The target, a toprim domain-containing protein from Chryseobacterium: MISIVQQIKKCSVSDALKYLSQFVDFYKAPVKKTIKEKSENYRIIKIQEIRHPALVDYLKSRKVLEQKDLVKEIHYQLGGKQGFGIGFQNNSKGFEIRNAYSKICLGKKDITLIQSEIKHTEIVLFEGFFDYLTFRNLEQDNTPSCDYLVLNSTAMFFKAEEILRGYDKILLFLDNDNNGVTLKTKIKNLYPNVEDCSLIFQDCKDLNEWWQLQNRFI

The starting design, a 68-residue minibinder: MSDEPSPVMIMFLEILLNFLKRILKLIENVDDPEERRRLIKQAERLMKLIEKVIRRMEEERRRRRRED

Backbone model:
Amino acid sequence: MISIVQQIKKCSVSDALKYLSQFVDFYKAPVKKTIKEKSENYRIIKIQEIRHPALVDYLKSRKVLEQKDLVKEIHYQLGGKQGFGIGFQNNSKGFEIRNAYSKICLGKKDITLIQSEIKHTEIVLFEGFFDYLTFRNLEQDNTPSCDYLVLNSTAMFFKAEEILRGYDKILLFLDNDNNGVTLKTKIKNLYPNVEDCSLIFQDCKDLNEWWQLQNRFI
Amino acid sequence: MSDEPSPVMIMFLEILLNFLKRILKLIENVDDPEERRRLIKQAERLMKLIEKVIRRMEEERRRRRRED
């Protein structure tokens, strides 16, 4: 392990990385999301395992298809129009919905707390569920070493404050945008043992974007 | 109450090292000099990140040793 790092450390050969830059941005980023519709006029038509080709392709493009069992395919009606997406349930039984074109919440906004039967002393905090899927993908088949908390929105942090007091260490995988940075600073001031893990993806917006860039080489 | 590194951070170190190994294999097998150069630059960025992670883990361990 260390010897491989030392072999590369002195080798400042810049040409290979130029090629990787082209490869890295091969897929288009998803279009911008309009965070607008929190609607009470919605209806869930069905909830099922992921199988629609568009959603399979979207999970593939985000490099988290192997984690499809952690989410559901949701078909819904909103404002008289039908839609479908990848659904991630929150603690109030609402759903965060994502597809290539939209990001919405159906039902009440809330956080998602994920624990095993044995409470761990560490918890990992994510902003969105694709970062959670990425983390689970990186864990592979290993037994979880931590609990997970997905905020689903930085505005929901107030619902997490008391929960986080129950942990010895909080690891942050929050976004590198203004809201994420503000929240990281707040959390570091509120709790004694906080590790900001966003250095892992410091050149990217979030953990999932970083993972997409790394995984393109396989 | 031991001075053990976080299992999460150990996991990420292993993942980063595995990525480095994969990139090194690609560098060995690529024919296009431009492609090889890009791969080496990415390996260089990844090495810097690995060094940052190791350095943070070492600083945490030294801090705990002072408390003893």

The site is largely hydrophobic, with polar edges. The binder's first helix lies across target F135, L138, F173 and W210, while its second runs past target L199, I200 and F217. All structures, and all judgments of whether an edit helps or harms binding, come from computation rather than measurement.

## Round 1: Position 49

The edit is L to H at position 49, where the second-helix leucine rests against target L199 and I200. The predicted interaction suffers, and the starting design remains the running best.

Histidine hydrogen-bonds to the backbone of target I200, but the leucine's packing disappears and the binder shifts. A polar bond seems a poor exchange for hydrophobic contact here.

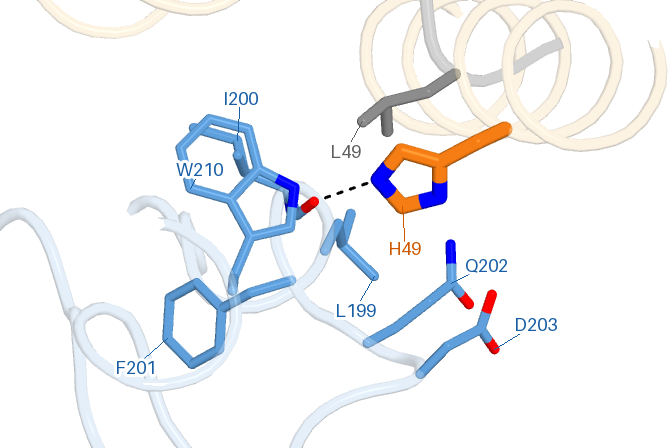
L to H at position 49, with the old side chain gray, the new one orange and target residues, including L199 and I200, blue. The close-ups each come from a single predicted structure, whose polar contacts are dashed; the text follows the consensus of the predictions, so the two can differ.

## Round 2: Position 9

M to L at position 9 replaces a first-helix methionine lying against target E195. Contact with the target should weaken, so the edit is dropped.

Leucine still touches target E195, but the binder moves, bringing its E60 near that same acid and drawing its L49 off target L199. The branched side chain may fit less easily than flexible methionine.

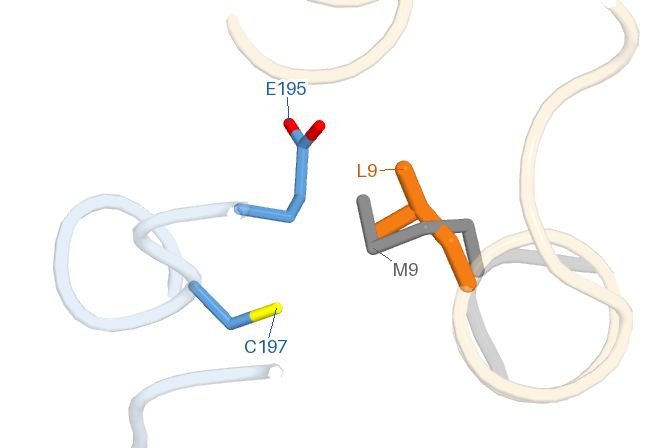
M to L at position 9, beside target E195 and C197.

## Round 3: Position 12

F to M at position 12 removes a first-helix ring nestled among target F135, L138, F173, I200 and L207. The modelled interaction roughly keeps the strength of the running best, which stays unchanged.

In a shifted pose, methionine reaches only target L138 and I200. The ring's wider reach appears dispensable.

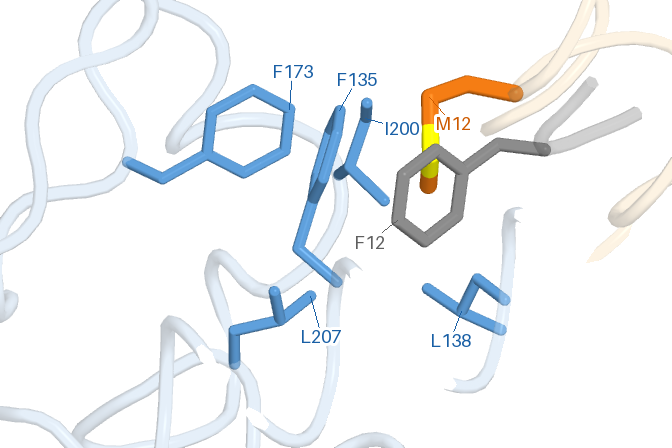
F to M at position 12, among target F135, L138, F173 and I200.

## Round 4: Positions 12, 15 and 38

F to M at position 12 returns, with I to W at position 15 and R to D at position 38. Binder F12 occupies its hydrophobic patch, nearby I15 touches target L138, and second-helix R38 has no lasting partner. Predicted binding is stronger, and all three edits are carried forward.

Binder W15 spans target L138, W210 and W211, taking over the tryptophans from binder F19 as the pose adjusts. Binder M12 meets target L138 and I200, and binder D38 meets target F217. The broad indole ring plausibly helps, but no edit can be credited alone.

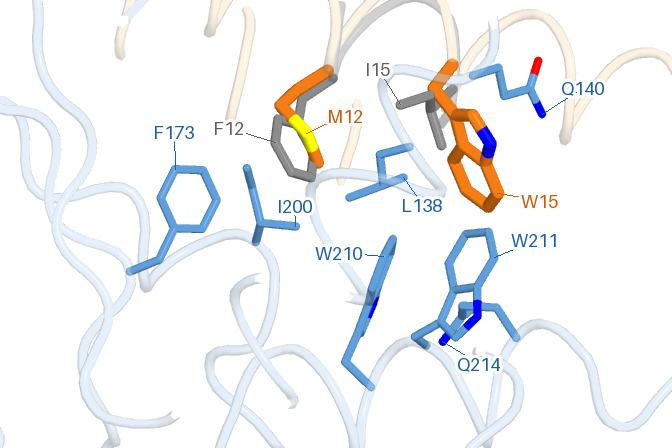
F to M at position 12 and I to W at position 15, near target L138, I200, W210 and W211.

## Round 5: Position 49

L to H at position 49 is tried on the new running best, whose leucine still contacts target L199 and I200. The interaction is expected to weaken sharply, and leucine stays.

Histidine touches target I200 and bonds to its backbone, but leaves L199, while binder S6 loses its hydrogen bond to target E122. Partly burying a polar ring may cost more than the new bond repays.

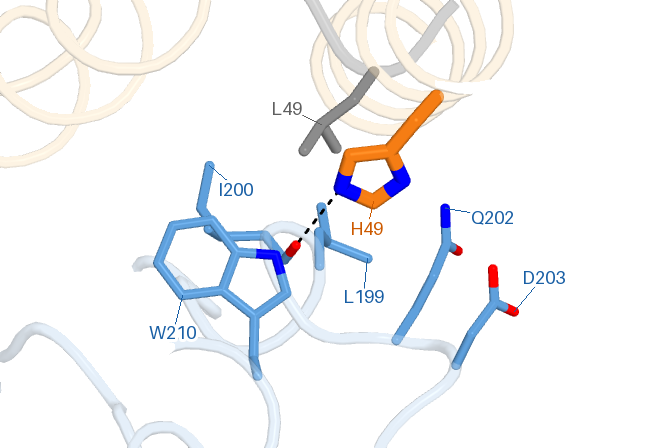
L to H at position 49, near target L199, I200 and W210.

## Round 6: Position 56

R to E at position 56 reverses the charge of a second-helix residue that bonds to the backbone of target D196 and leans on L199. The computed interaction suffers, so arginine is retained.

Glutamate keeps contact with target L199 in an altered pose, but the hydrogen bond goes, probably because glutamate cannot donate to a backbone carbonyl.

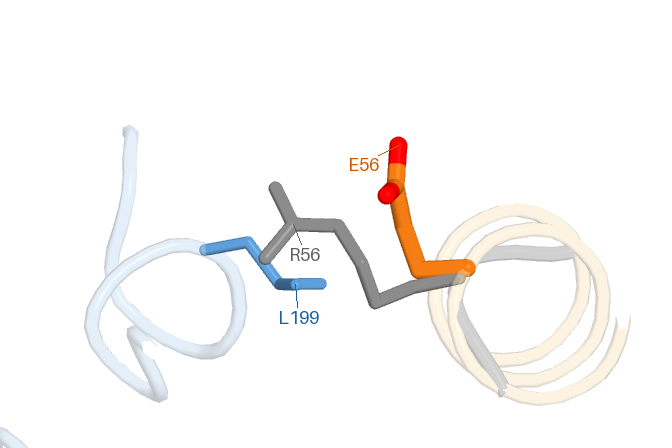
R to E at position 56 beside target L199, with the old binder laid onto the new pose.

## Round 7: Positions 6, 52 and 60

The edits are S to F at position 6, K to I at position 52 and E to D at position 60. The loop serine bonds to target E122 and touches K169. On the second helix, the lysine grazes target L199 and Q202, and the glutamate grazes target E195. Contact with the target should weaken greatly, and none is kept.

Phenylalanine lies against target E122 and K169 without the hydrogen bond, and isoleucine remains peripheral. Binder D60 and R56 form salt bridges with target K169 and E195 respectively, but binder L49 and R56 leave target L199. The losses may outweigh the new charge pairs, though the edits' effects cannot be separated.

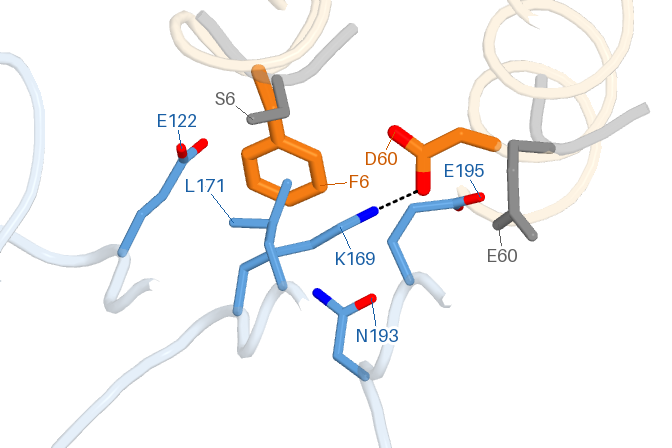
S to F at position 6 and E to D at position 60, near target E122, K169 and E195.

## Round 8: Position 35

E to I at position 35 replaces a second-helix glutamate with no consistent target contact. The predicted interaction gains strength over the running best, and the edit is adopted.

Isoleucine brushes target F217, while binder L49 trades target L199 for W210. A nonpolar neighbour probably suits the phenyl ring better than a charge, although the contact is light.

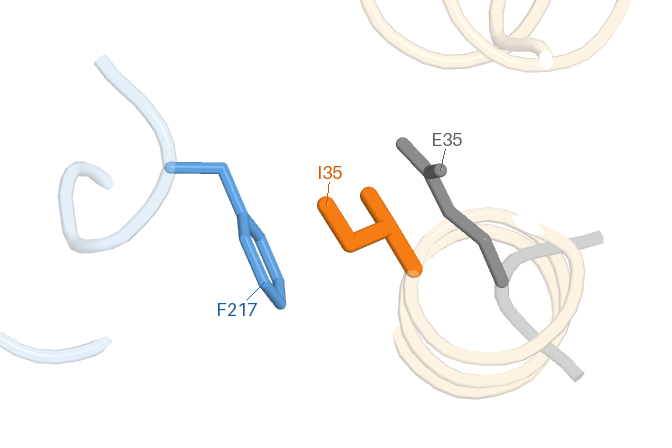
E to I at position 35, beside target F217.

## Round 9: Position 19

F to L at position 19 shrinks a first-helix side chain resting on target Q214 and I218. Modelled binding is much weaker, so phenylalanine stays.

Leucine keeps target Q214 but loses I218, suggesting that the ring's reach matters at this end of the site.

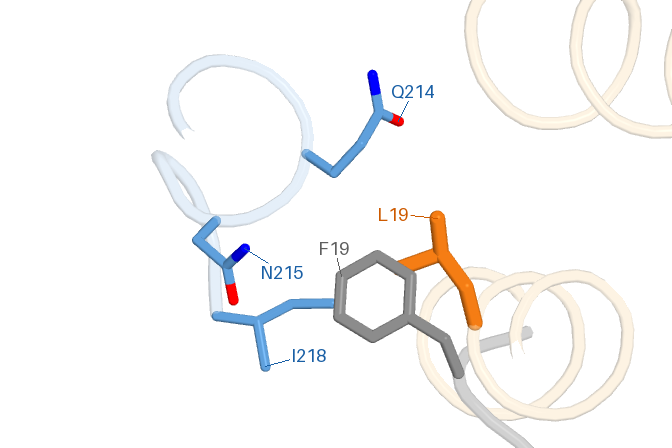
F to L at position 19, near target Q214, N215 and I218.

## Round 10: Position 49

L to H at position 49 now replaces a leucine touching target I200 and W210. Once it is introduced, the computed interaction weakens severely, and the edit is discarded.

Histidine again exchanges packing for a bond to the backbone of target I200. The binder shifts and loses contacts with target E122, C146 and I218, so the disturbance appears to spread.

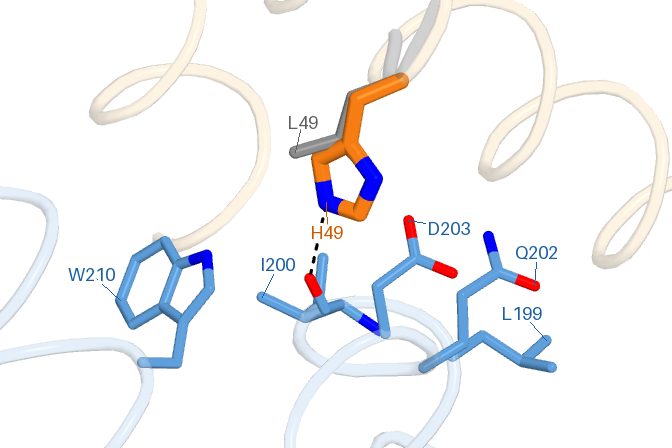
L to H at position 49 near target I200 and W210, with the old binder laid onto the new pose.

## Round 11: Position 23

I to T at position 23 alters a first-helix residue with no regular target partner. The predicted interaction is essentially unaffected, and the running best stands.

Threonine also stays clear of the target, and packing gains and losses elsewhere seem to cancel.

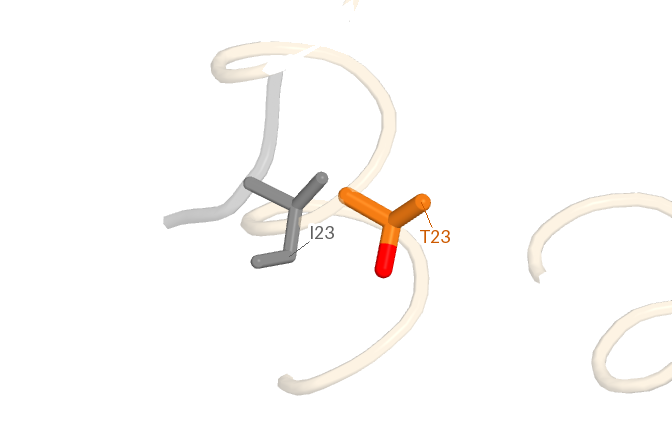
I to T at position 23, with no target residue close enough to draw.

## Round 12: Position 16

L to F at position 16 enlarges a first-helix residue set against target W210. Binding is expected to weaken greatly, so leucine is kept.

Phenylalanine reaches target I200 as well as W210, but binder M12 loses target I200, binder V8 loses target F173, and binder R56 loses its backbone bond. The ring likely crowds an already filled space.

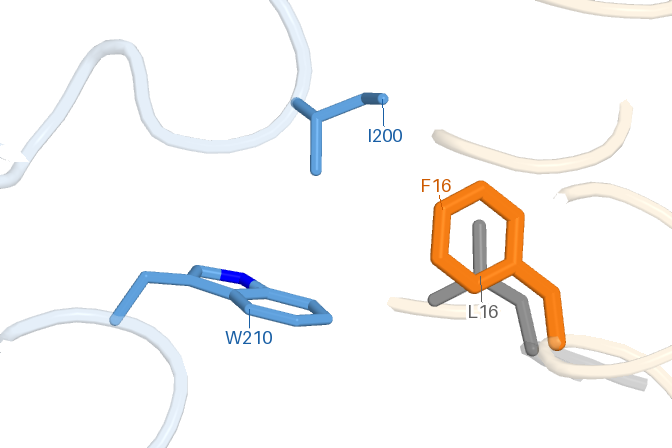
L to F at position 16, beside target I200 and W210.

## Round 13: Positions 46, 49 and 56

The second helix receives L to M at position 46, L to F at position 49 and R to Y at position 56. The old residues respectively skim target Q214, contact I200 and W210, and engage D196 and L199. The modelled interaction loses much strength against the running best, and the edits are dropped.

No reliable bound arrangement emerges, so contacts cannot explain the result or single out an edit.

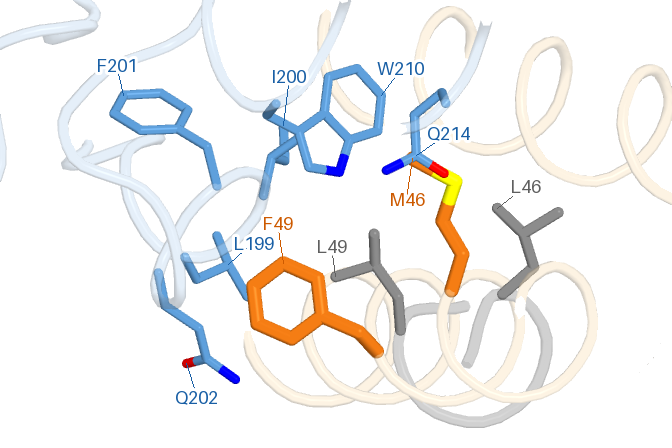
L to F at position 49 and L to M at position 46 near target I200, W210 and Q214, with the variant laid onto the earlier design's pose.

## Round 14: Position 45

R to E at position 45 reverses a second-helix charge lying close to target R216. Predicted binding is stronger, and the edit joins the running best.

Glutamate makes no persistent target contact, while binder K52 gains a hydrogen bond to target Q202. Relief of repulsion between the arginines is the likely benefit.

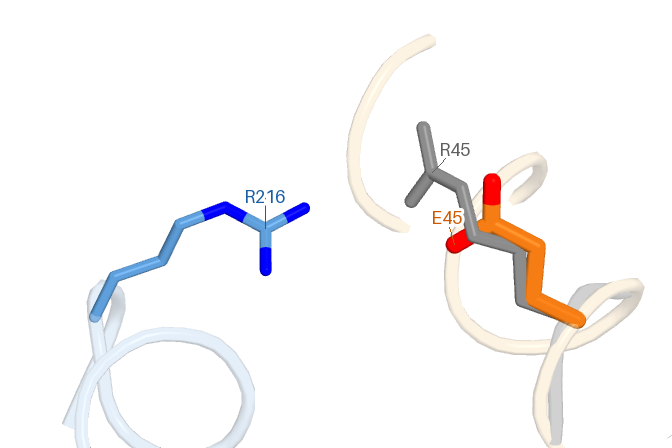
R to E at position 45, near target R216.

## Round 15: Position 49

L to H at position 49 again replaces the leucine against target I200 and W210. The predicted interaction weakens sharply, and leucine remains.

Histidine bonds to the backbone of target I200, and the displaced binder loses contacts with target E122 and C146. As before, the bond apparently cannot replace nonpolar packing.

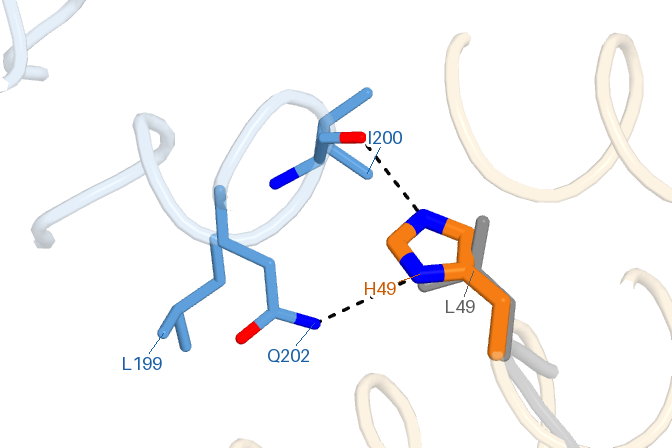
L to H at position 49 near target L199, I200 and Q202, with the old binder laid onto the new pose.

## What the predictions favor

The best design overall: MSDEPSPVMIMMLEWLLNFLKRILKLIENVDDPEIRRDLIKQAEELMKLIEKVIRRMEEERRRRRRED

It carries the new residues M12, W15, I35, D38 and E45, and its predicted binding is far stronger than that of the starting design.

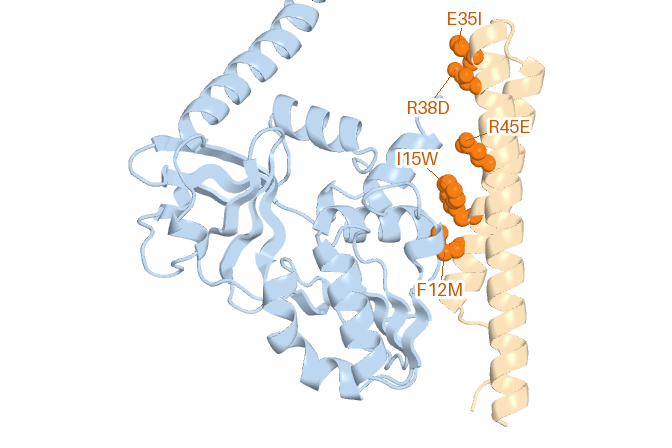
The final complex, with the target pale blue, the binder pale orange and the changed side chains as orange spheres.

The predictions favor a hydrophobic first-helix face: V8 and M11 near target F135, methionine or phenylalanine at position 12, leucine at 16, and phenylalanine at 19 reaching target I218. Tryptophan at 15, against target W210 and W211, belongs to a favored combination. On the second helix, they favor leucine at 49 against target I200, isoleucine at 35 near target F217, and glutamate over arginine at 45. Hydrogen-bond donors at binder positions 6 and 56 appear to secure the edge, at target E122 and D196.

They disfavor histidine at 49, leucine at 9 or 19, a bulky ring at 16 and an acid at 56. A new contact tends not to pay when it displaces existing packing.